# Side chains at the interface of a riboflavin kinase minibinder

A phenylalanine on a loop of the target offered the binder a broad, nonpolar ring to lean against. The target was a riboflavin kinase from Sordariomycetes, and the binder a 69-residue miniprotein with four strands and a helix. Nothing here was measured: both the structures and the outcomes came from a predictive model.

Target sequence: MSASRPDVVGPEAGPEPPYPLRMEGKVISGFGRGSKELGIPTANLPVDASLTPWITDTPSGVYCGYASLALPAGHPDASTGAGDPGPAGRFAVFPMVMSIGYNPFYKNTVRSAEVHVLHPFAADFYGAHMRLLLLAFIREEKDYSSLEALVQDINLDCDVARKSLARDGWKPQAASPQDADWLVRPL

Starting binder: MFRLLEKRKKNGRIYYLIELFGGYILAQSDAKDGIIRASMFFSSTSESVDTEEDAREFFREKVKELAEQ

Here is the predicted structure of the unmutated complex.
Amino acid sequence: MSASRPDVVGPEAGPEPPYPLRMEGKVISGFGRGSKELGIPTANLPVDASLTPWITDTPSGVYCGYASLALPAGHPDASTGAGDPGPAGRFAVFPMVMSIGYNPFYKNTVRSAEVHVLHPFAADFYGAHMRLLLLAFIREEKDYSSLEALVQDINLDCDVARKSLARDGWKPQAASPQDADWLVRPL
Amino acid sequence: MFRLLEKRKKNGRIYYLIELFGGYILAQSDAKDGIIRASMFFSSTSESVDTEEDAREFFREKVKELAEQ
Repeated sequence: MSASRPDVVGPEAGPEPPYPLRMEGKVISGFGRGSKELGIPTANLPVDASLTPWITDTPSGVYCGYASLALPAGHPDASTGAGDPGPAGRFAVFPMVMSIGYNPFYKNTVRSAEVHVLHPFAADFYGAHMRLLLLAFIREEKDYSSLEALVQDINLDCDVARKSLARDGWKPQAASPQDADWLVRPL
Repeated sequence: MFRLLEKRKKNGRIYYLIELFGGYILAQSDAKDGIIRASMFFSSTSESVDTEEDAREFFREKVKELAEQ
């Protein structure tokens, strides 16, 4: 019998060390579908250990926190994020799930980071500047007996992230005022 | 819900292309035990992976590369 997964991760009062952890960059891949609803997008960011040194030693697994995106003023999603926008009103903040692992195409020697922004975007954000604030570890990588089991865990990861981040101590300003300011600071 | 778009067996491994959250996931298993590992969320990596057919072409090329390792 495997233990049931908890509904939330991390302390009720807020994130614990080593969190929060920062990462940022331009979205180099994402959804470029037409005018139809895009779903919950995945974004890839360049992983550069000189800019993001903590990533080389971070365990492979699933993490949660916040993503902010510098969306142009006319973007349909520019006003719908969590947290306060910066003085310019241009950064939108959203909950996110991040998978940290190894790129399988380099014989597991190169780290990978894939971000699922937990917001159903109405338009793409390819090339947007993204900032990431990691706040908690959700789970380690697992082996699965079926595709259904894999997908069930992925769905559960998203639910755990949403519930965890919805707690008062986990809102950006409460979790880290300095990092909350950073998430929405103009470029 | 997810959709299994394509499945390929090569060199004793099975590779799966899955559509989930409006994106795509590559998963794999050893053909003998069926244990599935998905250590990577496979997403659109460029403008060229905007359609299901783009994802399938990308998948086939990546399966070829993975099978050579």

That ring, the target's Phe105, was initially met by binder Leu26, Met40, Lys62 and Leu66. Binder Phe2, Leu4, Tyr16, Ile18, Leu20 and Phe21 covered a target helix bearing Leu147, Val151 and Ile154. On the binder's fourth strand, Ile36 made a backbone hydrogen bond with target Tyr144, Arg37 formed a salt bridge with target Asp143, and Phe41 lay against target Glu114 and His116. Each step was made on the current lead and compared with it.

## The edges of the binder's sheet and the loop beyond it

Step 1, S39T/L66Y, ranked level with the starting design, which remained the lead. Binder Ser39 had no consistent partner, and threonine only grazed target Glu114. Tyrosine at 66 gave up the leucine's contact with target Phe105. The binder moved, and its Phe21 left target Ile154, without a net penalty.

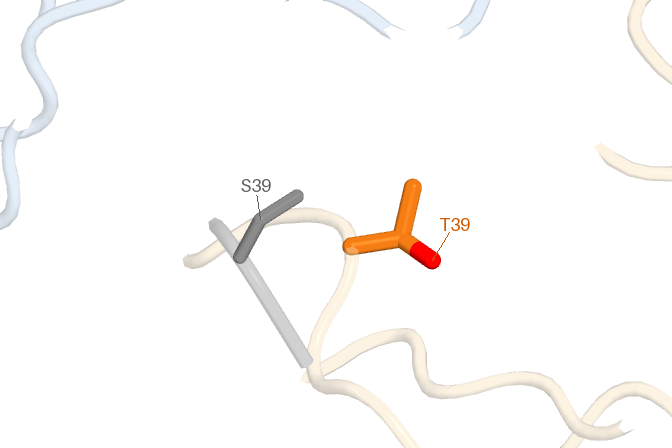
S39T, with the old binder overlaid on the new pose, the old side chain gray and the new one orange; target residues, blue in these close-ups, are too distant to appear. Throughout, dashed lines are the polar contacts of just the one model drawn; some don't hold up in repeat predictions, and the text doesn't count them.

Step 2 introduced S48G, which ranked far higher and became the current lead. Neither serine nor glycine at this binder loop position held a contact with the target. The binder settled differently, with its Phe41 gaining target Thr42 and its Phe21 losing target Cys158. Glycine allows backbone angles that serine disfavors, so it may have eased the loop into a better fit, but the contacts alone did not explain so large a gain.

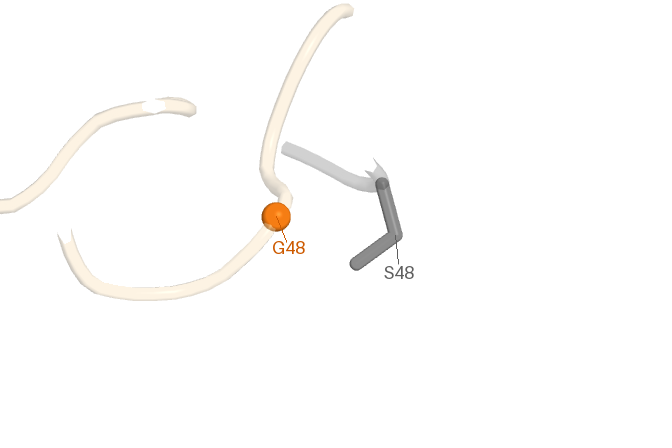
S48G, with no target residue near enough to draw.

With I25F/G34K in step 3, the design was predicted to bind much worse. Binder Ile25 had brushed target Ile154, a contact the phenylalanine did not keep, while Lys34 skimmed target Tyr144 and Ser145 as glycine had. In the altered pose, binder Phe21 recovered target Cys158, but Phe41 lost target Thr42 and His116. Either larger side chain could have unsettled the sheet.

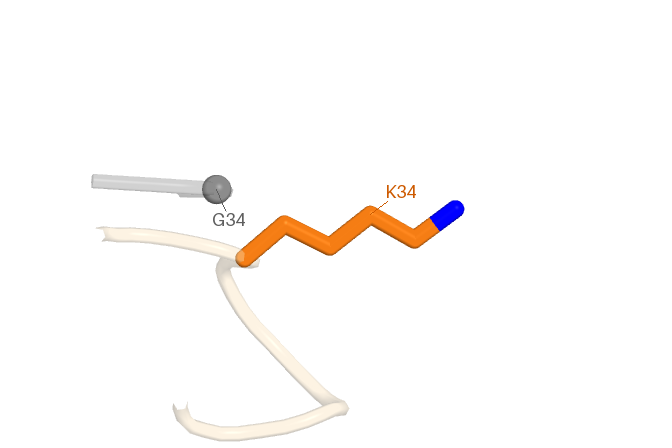
G34K, shown without target residues because none lies close enough.

## The Phe105 loop and the surface around Thr42

In step 4, S46N/Q69R ranked higher, and both substitutions were carried forward. Binder Gln69 had only approached target Lys107. Arginine lay against that lysine, despite their like charges, and hydrogen-bonded to the backbone of target Pro104 and Phe105, a role suited to its long reach and donor-rich tip. Binder Asn46 lightly touched target Ala43 and Asn44, where serine had touched only Asn44. Binder Lys62 stopped resting on the Phe105 side of the interface as a packing partner, though it made a hydrogen bond to that residue's backbone in the new lead. This step could not divide the credit between the two substitutions.

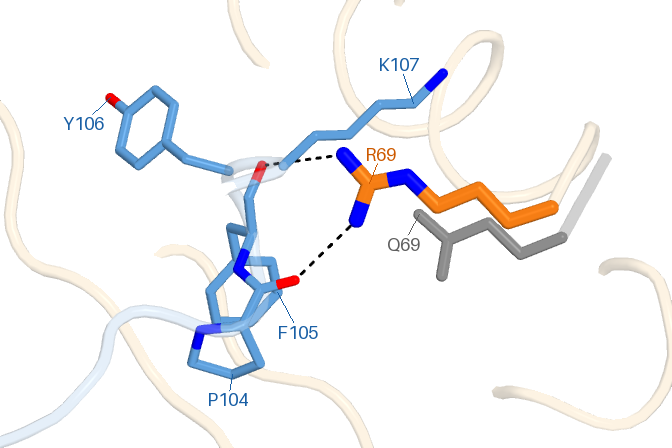
Q69R beside target Pro104, Phe105, Tyr106 and Lys107.

The pair in step 5, F21L/G23N, ranked below the current lead. Binder Phe21 had lain against target Ile40, Ile154 and Cys158, with a backbone hydrogen bond to Ile40; leucine made only glancing contacts. Asn23 added hydrogen bonds to target Ile40 and Thr42 where glycine had made none, but binder Phe41 and Thr45 lost theirs to target Glu114 and Thr42, respectively. The new polar contacts apparently did not repay these losses.

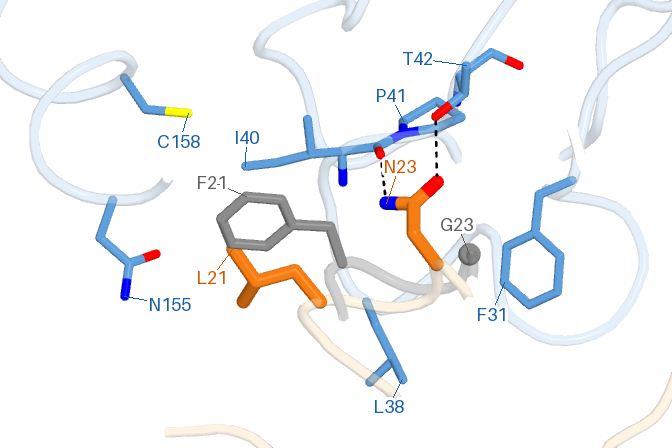
F21L/G23N among target Phe31, Leu38, Ile40, Pro41, Thr42, Asn155 and Cys158.

Step 6 tried F41W/S44P, and predicted binding was worse. Binder Phe41 had nestled among target Thr42, Glu114, His116 and Ile154, with backbone hydrogen bonds to Asn44 and Glu114. Tryptophan kept just a faint touch on Glu114. Pro44 lost the serine's light contacts with target Ser29, Gly30 and Phe31, and the binder changed position. A bulkier ring, a stiffer loop or both may have been responsible.

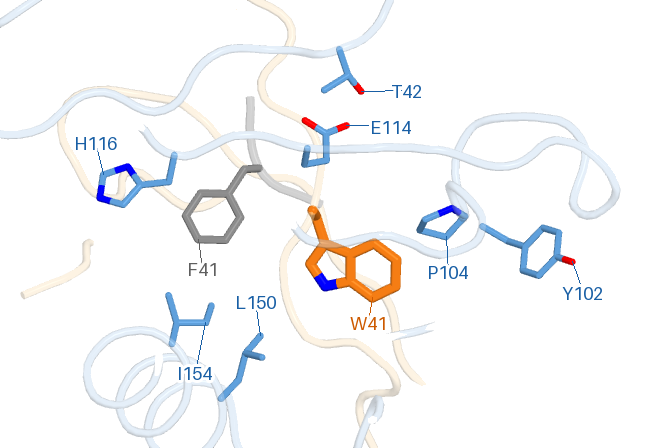
F41W with target Thr42, Tyr102, Pro104, Glu114, His116, Leu150 and Ile154.

T45E/D50F, in step 7, left the ranking essentially unchanged and was not kept. Binder Thr45 had rested on target Ile28 and hydrogen-bonded to the Thr42 backbone, whereas glutamate merely skirted target Ile28 and Tyr106. Phenylalanine at 50 lost the aspartate's contact with target Phe31. These loop contacts seemed dispensable, at least in this combination.

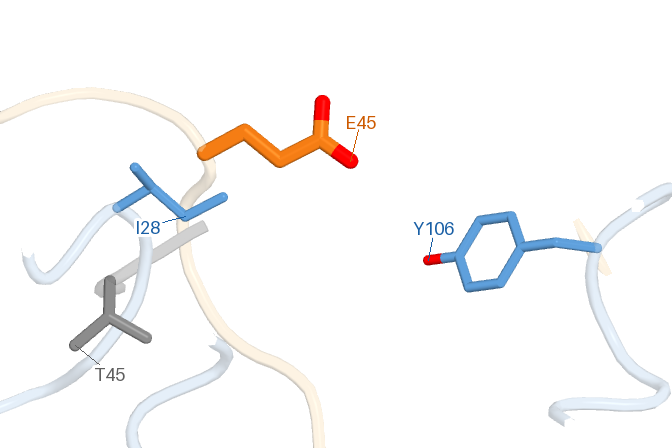
T45E near target Ile28 and Tyr106, with the old binder overlaid on the new pose.

Step 8 reversed a charge with K62E, and the design ranked far lower. Lys62, on the binder's helix, had donated a hydrogen bond to the backbone of target Phe105. Glutamate cannot donate to a carbonyl, and it bonded to target Tyr106 instead. Binder Phe41 and Thr45 also lost hydrogen bonds to target Asn44 and Thr42, respectively, suggesting that the lysine helped seat more than its own end of the interface.

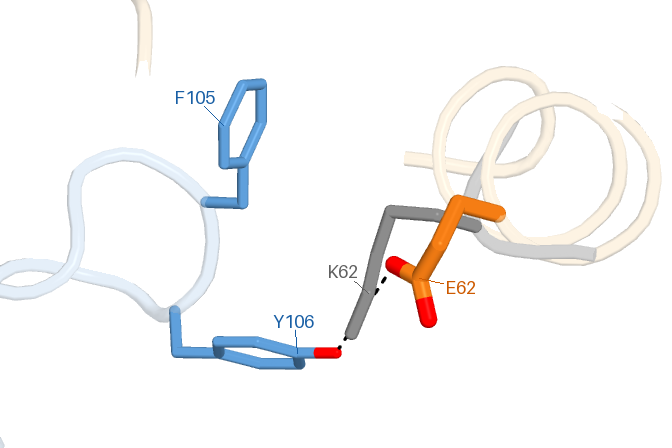
K62E next to target Phe105 and Tyr106.

For step 9 the substitutions were F41W/L66V, which ranked lower. Here binder Trp41 retained target Glu114, His116 and Ile154, but not Thr42 or the backbone hydrogen bonds. Val66 still met target Phe105, as leucine had. The binder shifted, drawing its Ala38 and Met40 off that ring as its Tyr15 arrived there. Both Trp41 designs had lost the same hydrogen bonds, which cast suspicion on the larger ring, although it was never tested alone.

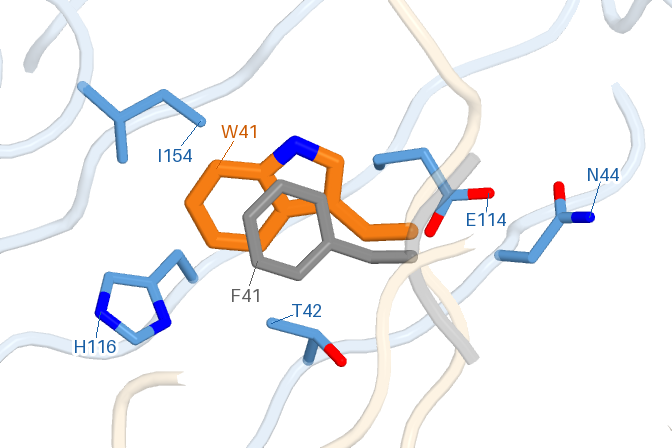
F41W with target Thr42, Asn44, Glu114, His116 and Ile154.

## The Leu147 helix and the binder's central strands

Step 10, L20V, made no appreciable difference to predicted binding, so the lead stood. Binder Leu20 had spanned target Val151 and Ile154, and the shorter valine reached only Val151. Binder Phe21 picked up Val151 too. With Phe21 and Phe41 still covering Ile154, the leucine's extra reach was probably redundant.

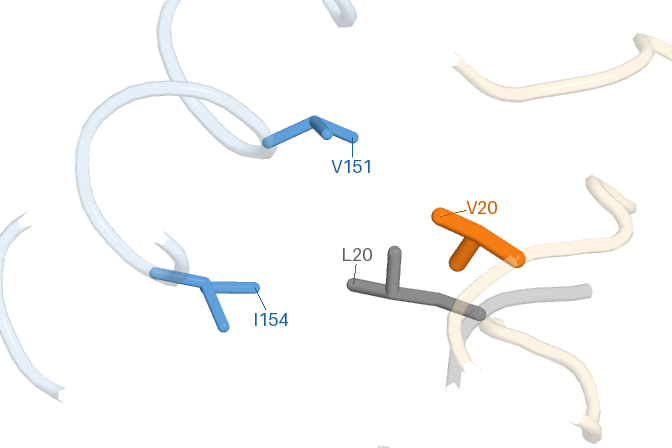
L20V against target Val151 and Ile154.

L26N followed in step 11 and was predicted to bind far worse. Leu26, on the binder's third strand, had pressed against target Phe105; asparagine made no lasting contact. The binder moved, and its Gln28 and Ala38 also left the ring. An amide is about the size of leucine but probably made a poor partner for this nonpolar surface.

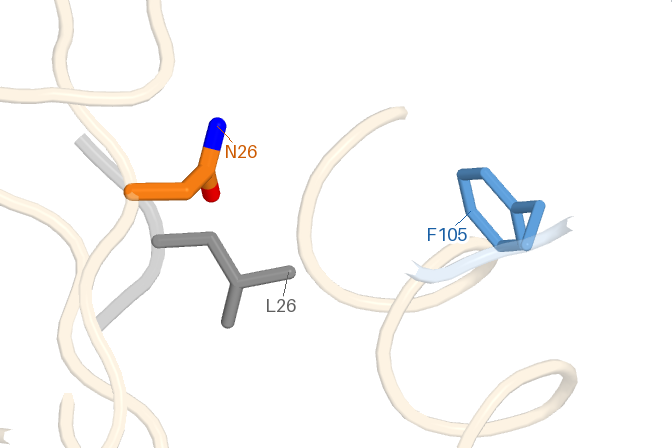
L26N beside target Phe105.

Y16V, in step 12, ranked much lower. Both tyrosine and valine at this binder position contacted target Leu147, so the local contacts did not account for the drop. Farther away, binder Met40 lost target Tyr106 and Phe41 lost its hydrogen bond to target Asn44, while Asp50 gained a salt bridge to target Arg33. The tyrosine ring may have covered Leu147 more fully or supported the binder's own fold.

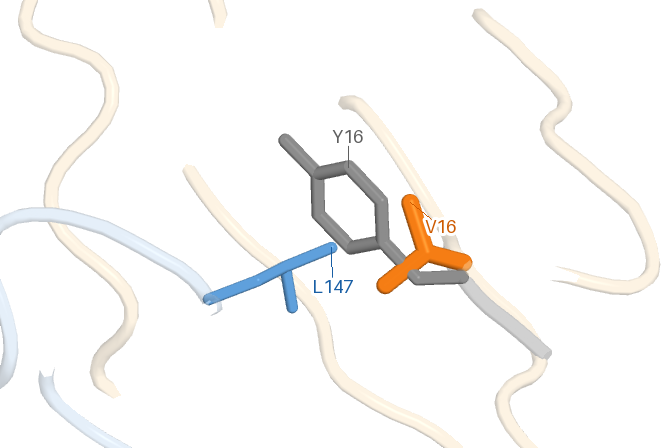
Y16V beside target Leu147.

## The binder's loop and sheet between Asn44 and Phe105

Step 13 restored the original serine with N46S, and the design ranked lower. Binder Asn46 had lightly touched target Ala43 and Asn44; serine brushed Ser29, Thr42 and Asn44. Binder Leu26 and Gln28 lost target Phe105, and Arg37 no longer lay against target Asp143. This reversal showed that Asn46 contributed to the lead, perhaps through loop shape, since its direct contacts were slight.

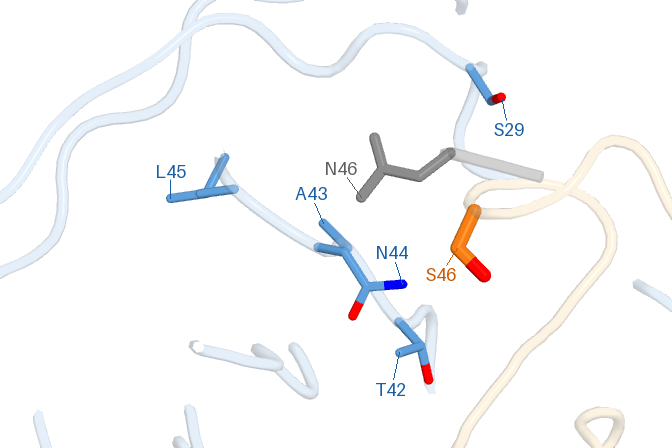
N46S near target Ser29, Thr42, Ala43, Asn44 and Leu45.

In step 14, L26Y ranked far below the current lead. Tyrosine kept the leucine's contact with target Phe105, but the binder was displaced and its Gln28 and Ala38 lost the ring. Taken with L26N, this suggested that position 26 needed a nonpolar side chain compact enough to share Phe105 with its neighbors.

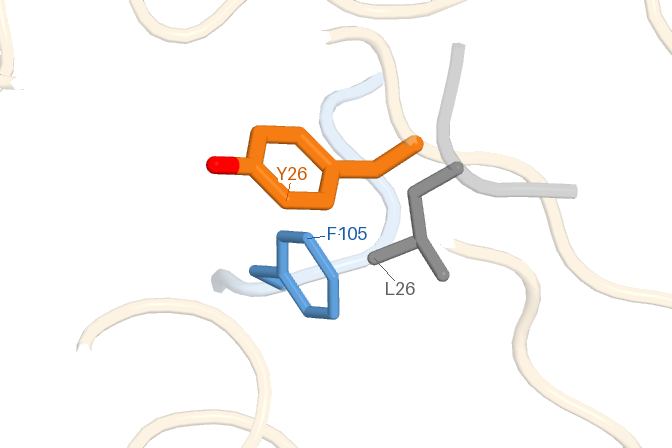
L26Y beside target Phe105.

Step 15 combined I36V/S44P and was predicted to bind much worse. Binder Val36 kept the backbone hydrogen bond to target Tyr144 and the contacts with Ser146 and Leu147, but lost isoleucine's packing against Tyr144. Pro44 again gave up the serine's light contacts. As in step 6, the binder shifted, its Phe21 leaving target Ile40 and its Ala38 leaving Phe105. That recurrence pointed toward the proline without clearing the valine.

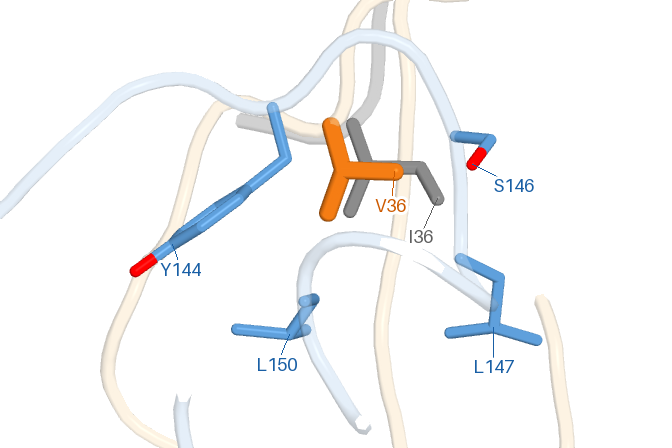
I36V with target Tyr144, Ser146, Leu147 and Leu150.

With Q28N in step 16, the ranking fell. Binder Gln28 had lain against target Phe105, and asparagine, one methylene shorter, did not maintain the contact. Binder Leu26 and Ala38 came off the ring as the pose changed. The amide group was the same, so reach was the likely issue.

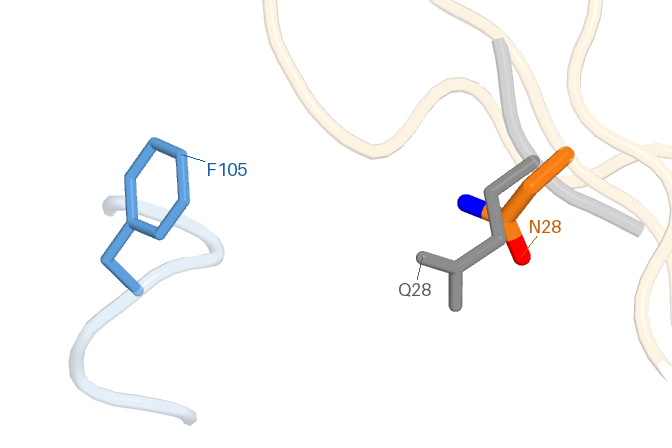
Q28N beside target Phe105.

Step 17, F42T/E47S, ranked far lower. Binder Phe42 had only grazed target Asn44, and threonine lost even that. Ser47 traded the glutamate's faint contact with target Tyr106 for equally faint ones with Ile28, Ser29, Ser35 and Tyr126. The binder moved, its Phe21 leaving target Ile40 and its Ala38 leaving Phe105. Such marginal contacts at the substituted positions hardly explained the drop; Phe42 may have been supporting the binder's fold.

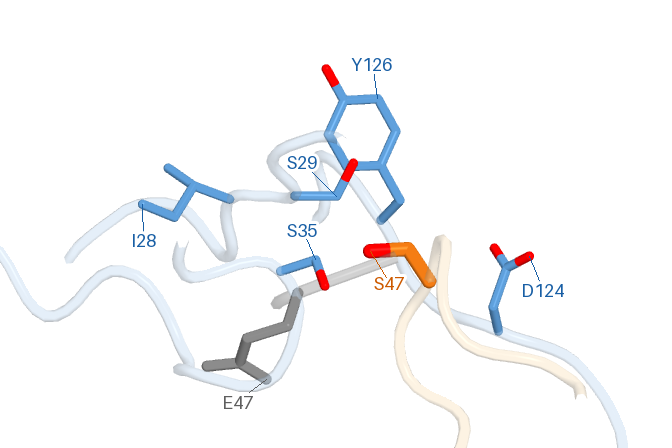
E47S near target Ile28, Ser29, Ser35, Asp124 and Tyr126, with the old binder overlaid on the new pose.

## The interface as a whole

The best design was the lead from step 4, carrying S46N/S48G/Q69R. It ranked far higher than the start, and its interface was predicted with confidence.

Final binder: MFRLLEKRKKNGRIYYLIELFGGYILAQSDAKDGIIRASMFFSSTNEGVDTEEDAREFFREKVKELAER

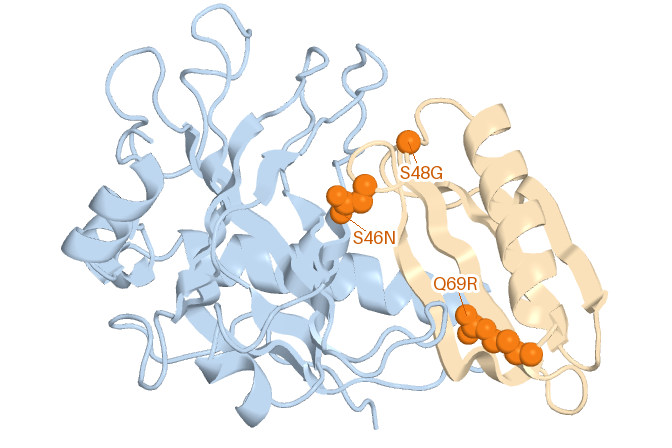
The final complex, with the target pale blue, the binder pale orange and the side chains that differ from the start as orange spheres.

The predictions favored surrounding target Phe105 with several binder side chains: a compact, nonpolar Leu26 and a Gln28 long enough to reach it, alongside Ala38, Met40 and Leu66. The backbone of that target loop suited long hydrogen-bond donors. Lys62 was clearly preferred to glutamate, and Arg69 belonged to an improved pair, though it was never tested alone.

Across the rest of the site, the predictions favored aromatic residues at binder positions 16, 21 and 41: tyrosine over target Leu147, phenylalanine between target Ile40 and Ile154, and phenylalanine beside target Glu114 and His116. The evidence at 21 and 41 came only from paired substitutions. Binder Ile36 and Arg37 held the stretch at target Asp143 and Tyr144. The binder's loop did best with Asn46 and Gly48 despite their scant contacts, while position 20 tolerated valine.

The predictions disfavored asparagine or tyrosine at binder position 26, shorter side chains at 16 and 28, and glutamate at 62. Every design with tryptophan at 41 or proline at 44 also ranked lower. Keeping a substituted residue's own contact was often not enough, because many of the lower-ranked designs had loosened the shared hold on target Phe105 or the hydrogen bonds of binder Phe41.